The target is a low molecular weight protein arginine phosphatase from unclassified Bacillota.

Target sequence: MLAYRILLVCTGNTCRSPMAGAILRDLLAQRAGERAGEFVVETAGIDAKPNGQAHADAIAVMREQGLDLSGHVTRRLDPEMVAQADLILTMSRAHKQAVLSMHPRAAEKTFTLLEYAHNDLENDIKDPFGKGREVYRTTAAELRRALAAVVEKLLSDPFSS

Starting minibinder sequence: QLELTLLYEGEDLTVWAFEDDGKEYYLVREEKDGEYYYKYVDENDNVVGYLTEEDVEENFIIQ

This is the structural model for those sequences.
Amino acid sequence: MLAYRILLVCTGNTCRSPMAGAILRDLLAQRAGERAGEFVVETAGIDAKPNGQAHADAIAVMREQGLDLSGHVTRRLDPEMVAQADLILTMSRAHKQAVLSMHPRAAEKTFTLLEYAHNDLENDIKDPFGKGREVYRTTAAELRRALAAVVEKLLSDPFSS
Amino acid sequence: QLELTLLYEGEDLTVWAFEDDGKEYYLVREEKDGEYYYKYVDENDNVVGYLTEEDVEENFIIQ
Repeated sequence: MLAYRILLVCTGNTCRSPMAGAILRDLLAQRAGERAGEFVVETAGIDAKPNGQAHADAIAVMREQGLDLSGHVTRRLDPEMVAQADLILTMSRAHKQAVLSMHPRAAEKTFTLLEYAHNDLENDIKDPFGKGREVYRTTAAELRRALAAVVEKLLSDPFSS
Repeated sequence: QLELTLLYEGEDLTVWAFEDDGKEYYLVREEKDGEYYYKYVDENDNVVGYLTEEDVEENFIIQ
């Protein structure tokens, strides 16, 4: 049985997408019950330096929520990740355009997170880098709200039945 | 002329699919500073070439 693969994308894979990945896995563990194994959550960055760590503030904020991001390893987005993903969620509209410019075959499975979660075509998950830990907390809260809506959509979809 | 199928239309980016000789390609139009830039990409995400607007008009039928 093949899992439904969700790929979360930001620029560096150090701040937004690693936090989004941790939060999405947590929400699936809490809410999907026996269906949790149907999903695989991966993250990447359009311009990531591979084999790096998540940002210290991202790690700290996730730890405040009981989530361990210290083992995160950065990855650069590549064609194989794109091909294998069933759903690609980008942190911003600029990320979405960059993904589709480089990987146009993904056009029908790529959305911004806010677009997919809330039908919000006007806003982005803003980059917390360089803005202090409190901004990382605010970003994490925004991610959790949007990803809760994503989980509701995923669990309502009868595709796996 | 090759027939284009619209896959995505955003503010600054439009993507179409097309076939040539049984192979699938993607035409990507980007807008920057009021000018259009075109490239086409194969099914493995390799950029095959860049096109002028005249090249697109001569070679494609936009639906």

All structures and binding outcomes here come from computational prediction, not from measurement.

## Round 1

The binder substitution D45E appears to compromise predicted binding. In the parent sequence, the best design so far, loop residue D45 lies against target P79 and H103, hydrogen bonds to H103 and forms a salt bridge with R105. The variant has no reliable placement on the target. Glutamate keeps the charge, but its extra carbon may push the carboxylate out of position. D45 stays.

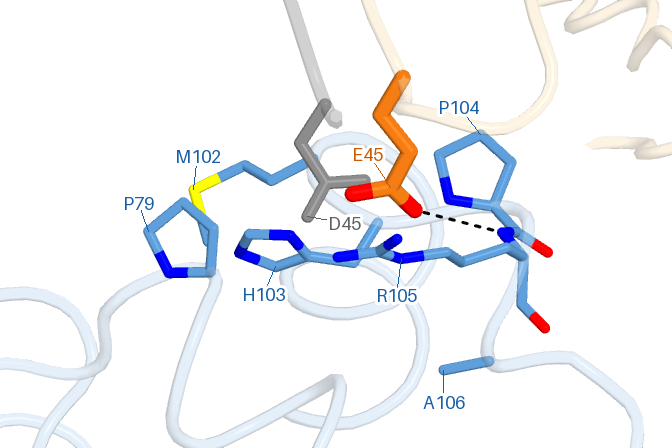
D45E near target P79, H103 and R105, with the old side chain gray, the new one orange and target residues blue. Here and below, any dashes link polar atoms that lie close in one sampled model; some don't hold up in repeat predictions, and the text doesn't count them.

## Round 2

The E11D/E30K variant is predicted to engage the target far less strongly than the parent sequence. Binder E11, in a loop, has no lasting contact, while E30 on strand 3 hydrogen bonds to target S101. The variant's position is uncertain. Lysine cannot accept that bond, making E30K the likelier cause, but the pair is tested and discarded together.

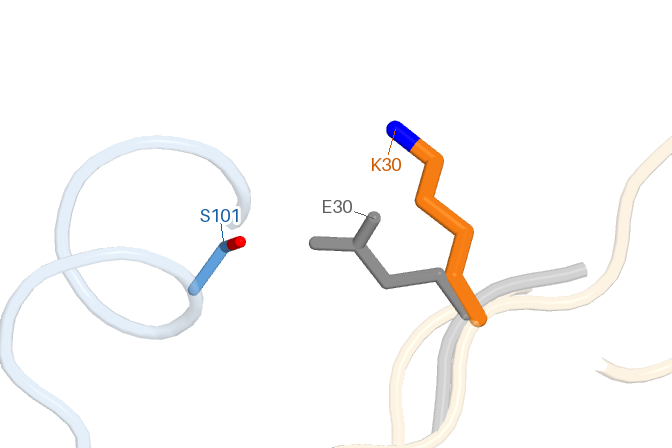
E30K beside target S101, overlaid on the parent pose.

## Round 3

For the D12K variant, the modelled interface binds better. This binder loop position only grazes target Q97 as either aspartate or lysine, so the contacts do not explain the gain. D12K enters the parent sequence.

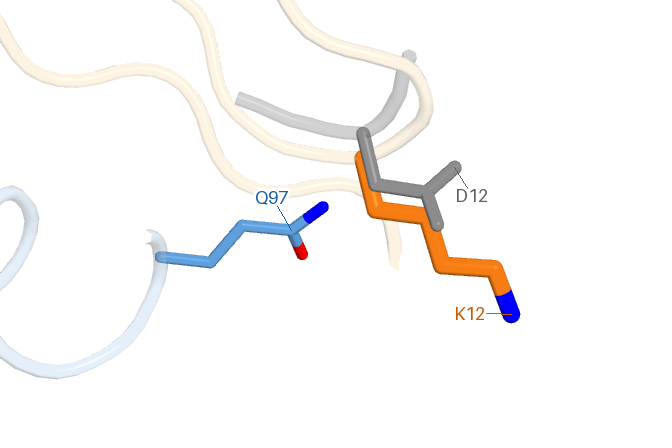
D12K beside target Q97.

## Round 4

N44D appears to be neutral for predicted binding. Both side chains in this binder loop just brush target P79, so the added charge probably finds no partner. N44 stays.

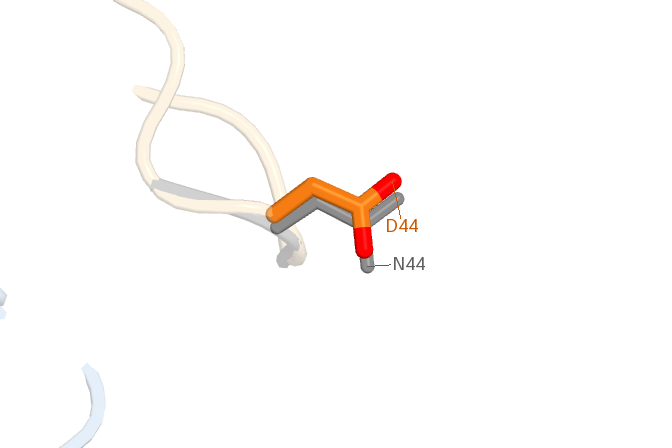
N44D, with no target residue close enough to draw.

## Round 5

The Y26S variant is expected to engage the target far less strongly than the parent sequence. On binder strand 3, tyrosine covers target P104 and R105, whereas serine reaches only P104. Aromatic rings pack well against both proline and arginine, and serine likely leaves too much of that surface bare. Y26 stays.

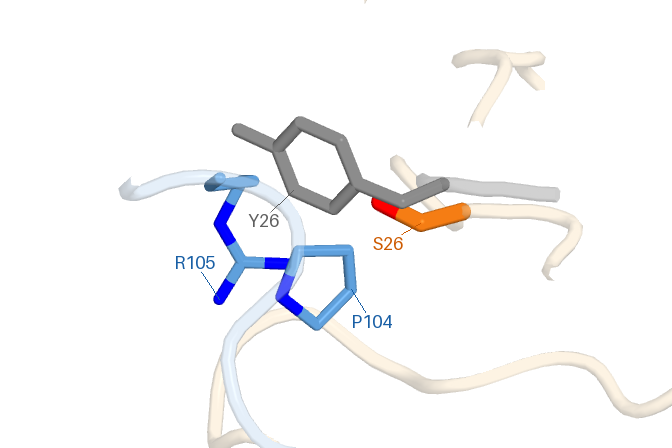
Y26S beside target P104 and R105.

## Round 6

For the Y8F/L13W/D45I variant, the modelled interface binds far worse. In the parent sequence, Y8 on strand 1 rests on target K96 and L100, and L13 on strand 2 fits against Q97, L100 and S101. No dependable pose emerges for the variant. Isoleucine cannot make D45's polar bonds, tryptophan may crowd position 13, and phenylalanine lacks Y8's hydroxyl. Their effects cannot be separated, and none is kept.

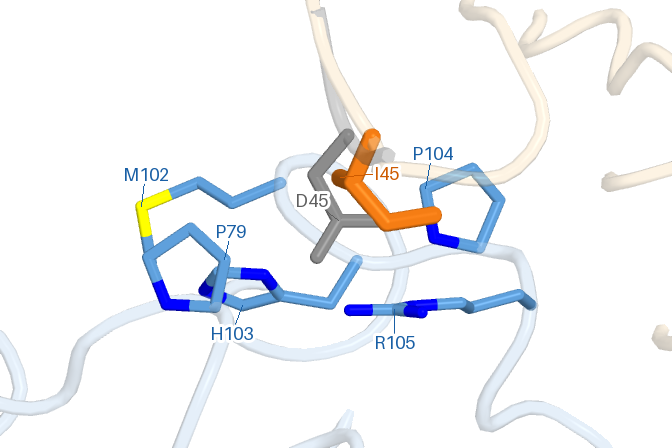
D45I near target P79, H103 and R105, overlaid on the parent pose.

## Round 7

V41F/E43D appears to boost predicted binding. On binder strand 4, valine touches only target P104, while phenylalanine also reaches M102. Loop position 43 keeps its hydrogen bond to target R105, which uses the binder backbone and so needs no particular side chain. Elsewhere, binder L7 adds target E108 to its contact with A107, and binder K39 loses its hydrogen bonds to target S101.

The wider nonpolar contact of F41 plausibly outweighs that loss, though E43D may contribute. Both substitutions join the parent sequence.

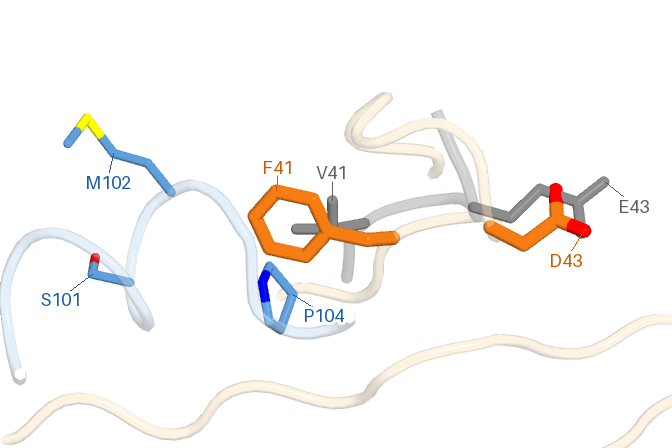
V41F/E43D with target S101, M102 and P104.

## Round 8

The E11R/D45E variant is predicted to engage the target far less strongly than the parent sequence. Binder position 11 skims target Q97 before and after. E45 still hydrogen bonds to target H103, but loses P79 and trades the R105 salt bridge for a hydrogen bond to that residue's backbone. As in round 1, glutamate seems too long, although R11 may add to the cost. Neither is kept.

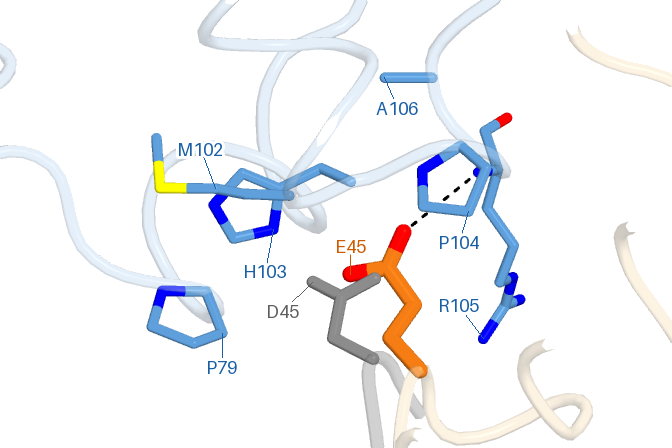
D45E near target P79, H103 and R105.

## Round 9

For the I62P variant, the modelled interface binds about the same. Neither residue makes lasting target contact from this loop near the binder's C-terminus, which probably explains why even proline is tolerated. I62 stays.

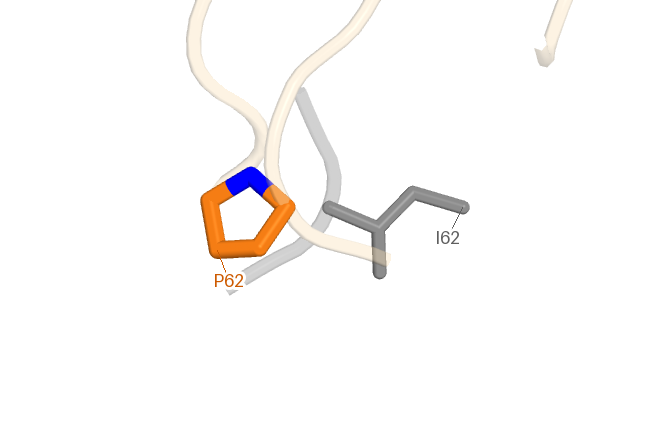
I62P, with no target residue close enough to draw.

## Round 10

Y26W appears to leave predicted binding essentially unchanged. The binder's tryptophan lies on target P104 and R105, just as tyrosine does. Together with Y26S, this suggests that the position needs a broad ring but gains little from a larger one alone. The parent sequence keeps Y26.

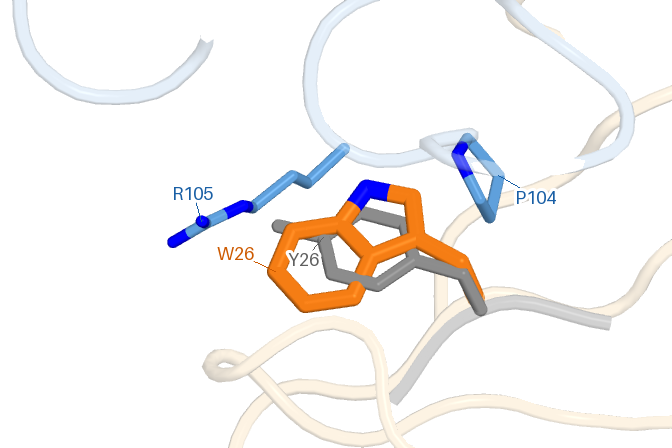
Y26W beside target P104 and R105.

## Round 11

The F41T variant is expected to engage the target far less strongly than the parent sequence. Threonine keeps target P104 but loses M102, and binder D45 loses its contact with target P79. Binder K39 regains a hydrogen bond to the backbone of target S101, which does not make up the difference. A small polar side chain seems a poor match for this nonpolar patch. F41 stays.

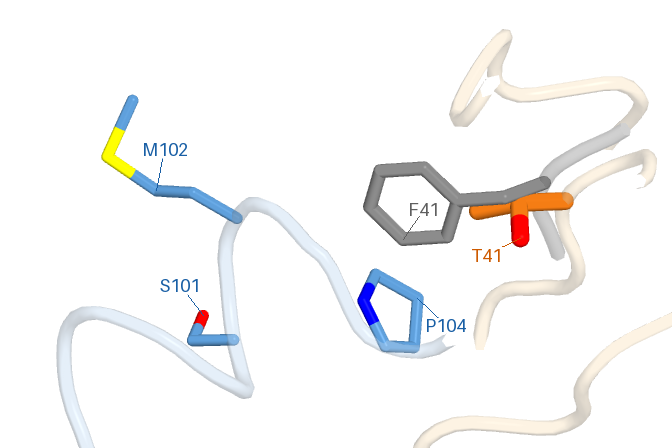
F41T beside target S101, M102 and P104.

## Round 12

For the D45Y variant, the modelled interface binds far worse. Tyrosine touches target V82 and A83 along with H103 and R105, and binder K39 again bonds to the backbone of target S101. However, the P79 contact, the H103 hydrogen bond and the R105 salt bridge all disappear. New packing apparently cannot replace a well-placed charge, so D45 stays.

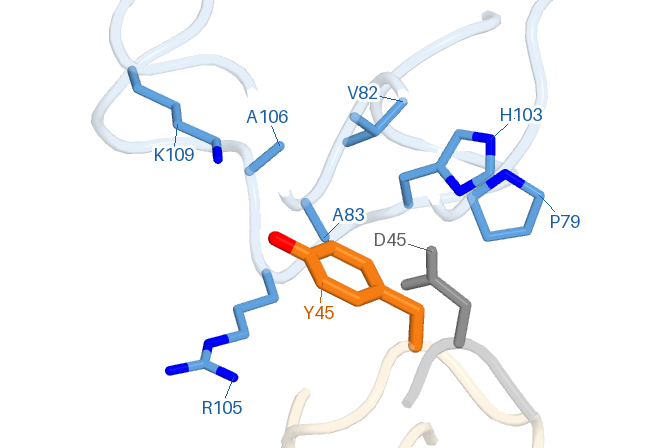
D45Y among target P79, V82, A83, H103 and R105.

## Round 13

Y8F/K39F appears to compromise predicted binding severely. In the parent sequence, Y8 lies on target K96 and L100, while K39 on strand 4 makes only glancing contact with S101. The variant cannot be placed with confidence, so the contacts do not reveal the cause. Y8F also features in round 6, but neither round isolates it. Both substitutions are dropped.

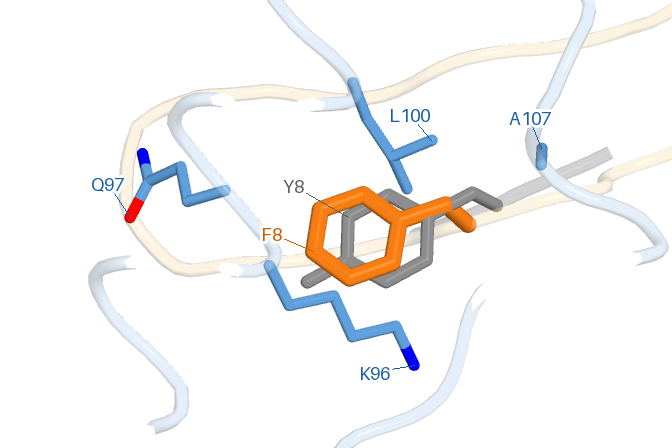
Y8F near target K96, Q97, L100 and A107.

## Round 14

The K12R variant is predicted to engage the target far less strongly than the parent sequence. Binder K12 only grazes target Q97, yet with arginine no trustworthy pose is found. The contacts leave this unexplained, but positive charge alone seems insufficient to account for the gain from D12K. K12 stays.

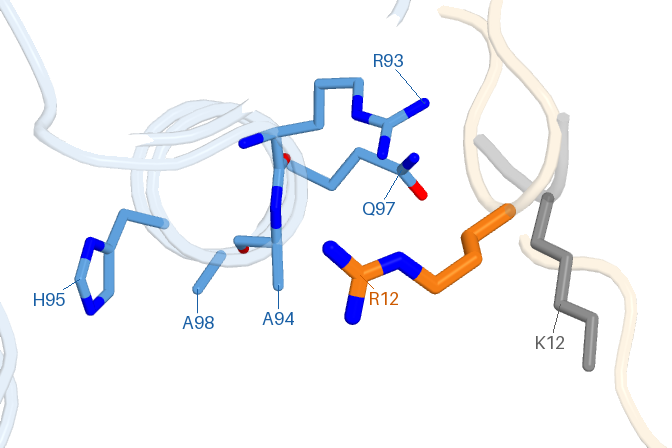
K12R near target R93, A94 and Q97, overlaid on the parent pose.

## Round 15

For the Y8W/V15F variant, the modelled interface binds far worse. Both substitutions enlarge binder residues that already meet the target: Y8 at K96 and L100, and V15, on strand 2, at P104. The variant's placement is uncertain. Either larger ring might hold the surfaces apart, and neither is kept.

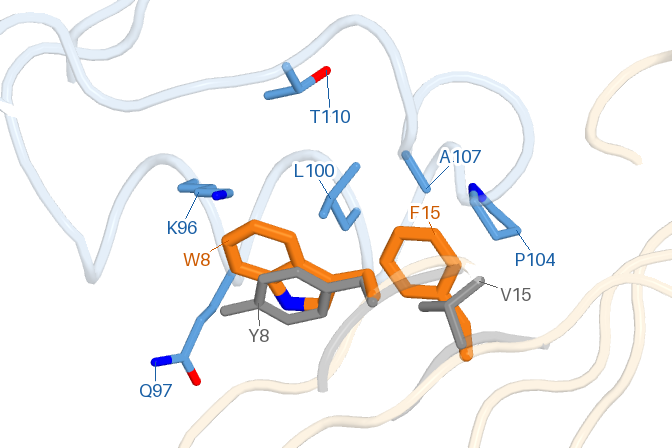
Y8W/V15F near target K96, L100 and P104, overlaid on the parent pose.

## Round 16

K12Y/F41V appears to weaken predicted binding. Binder Y12 brushes target Q97 as lysine does. V41 keeps target P104 but gives up M102, while binder K39 recovers its bond to the backbone of target S101. This echoes F41T and supports a role for the M102 contact, although losing K12 may also matter. The parent sequence is unchanged.

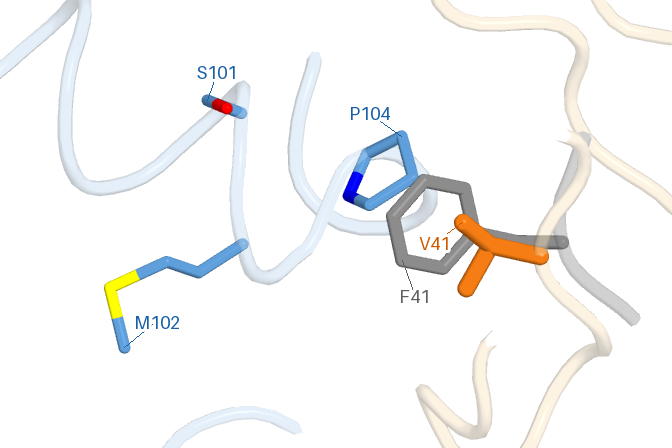
F41V beside target S101, M102 and P104.

## Round 17

The L13Y/Y26L variant is expected to engage the target far less strongly than the parent sequence, and it has no reliable pose. Tyrosine may be too bulky where binder L13 meets target Q97, L100 and S101. Leucine, meanwhile, lacks the flat face that binder Y26 presents to target P104 and R105. Either could be responsible, and both are discarded.

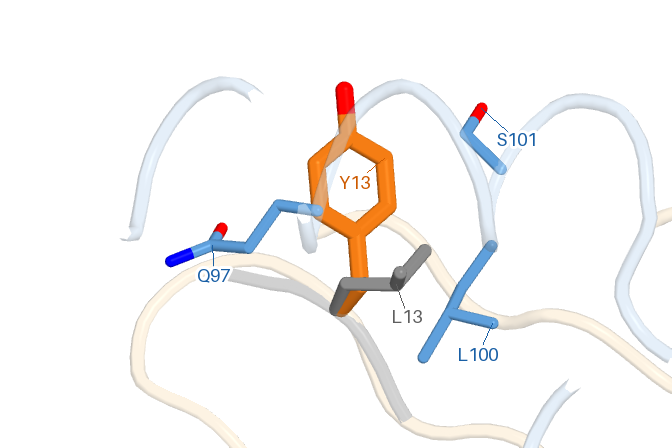
L13Y near target Q97, L100 and S101, overlaid on the parent pose.

## Round 18

For the G10D/Y26W/G49E variant, the modelled interface binds better. On binder strand 1, G10 has no lasting contact, whereas D10 lies against target Q97 and hydrogen bonds to it. A carboxylate is a natural partner for glutamine's amide. W26 keeps target P104 and R105, and position 49 on strand 5 makes no steady contact either way.

Since Y26W alone is about neutral, G10D is the likeliest source of the gain, though it is not tested separately. All three enter the parent sequence.

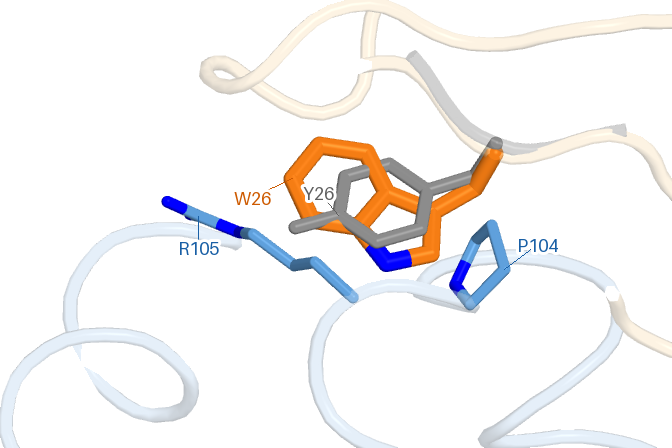
Y26W beside target P104 and R105.

## Round 19

K39E appears to compromise predicted binding. Binder position 39 has only marginal contact with target S101 before and after, but binder E30 loses its hydrogen bond to that serine. The new carboxylate may repel E30 from the neighboring strand, disturbing the interface indirectly. K39 stays.

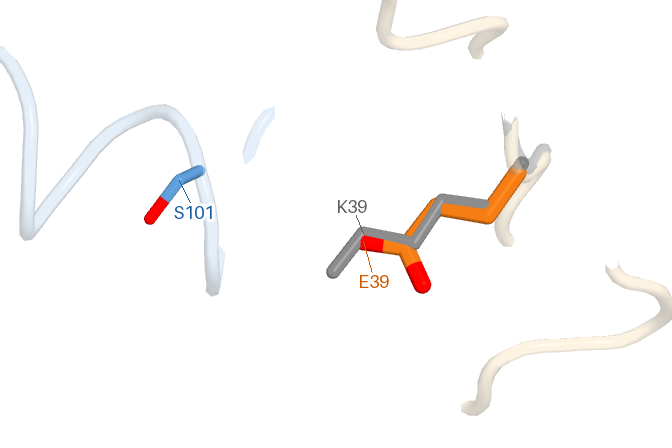
K39E beside target S101.

## What the target wants from a binder

The best design is the round 18 variant, carrying G10D/D12K/Y26W/V41F/E43D/G49E. It has a confidently modelled interface and is predicted to bind far better than the starting design.

Final sequence: QLELTLLYEDEKLTVWAFEDDGKEYWLVREEKDGEYYYKYFDDNDNVVEYLTEEDVEENFIIQ

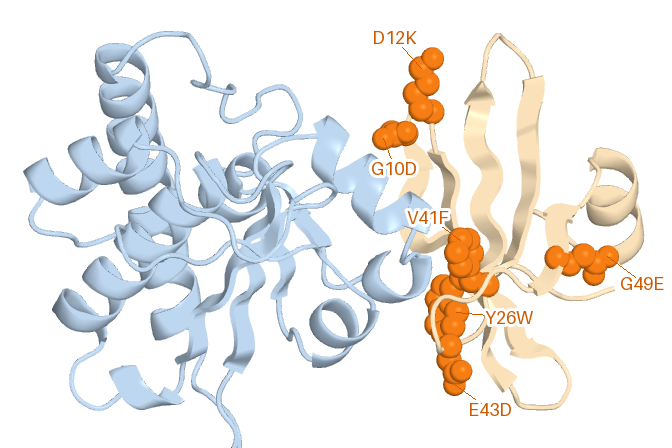
The final complex, with the target pale blue, the binder pale orange and side chains that differ from the start as orange spheres.

The predictions favor a binder sheet that covers the target's largely helical surface from K96 to E108. Target P104 is the center, surrounded by binder V15, W26, V28 and F41. Position 26 suits tyrosine or tryptophan, which also reach target R105, and position 41 suits phenylalanine, which extends to target M102. Binder L7, Y8 and L13 continue the packing around target L100 and A107.

Around this core, the predictions favor precisely placed acids. Binder D45 pairs with target H103 and R105, and every replacement tried fares worse. Binder E30 and D10 hydrogen bond to target S101 and Q97 respectively, though neither is tested alone, and the backbone of binder D43 also holds target R105. Lysine is preferred at binder positions 12 and 39 despite little direct contact.

The predictions argue against small side chains at binder positions 26 and 41, anything but aspartate among those tried at 45, arginine at 12 and glutamate at 39. Larger rings at 8, 13 and 15 also look risky, although that evidence comes only from combined substitutions.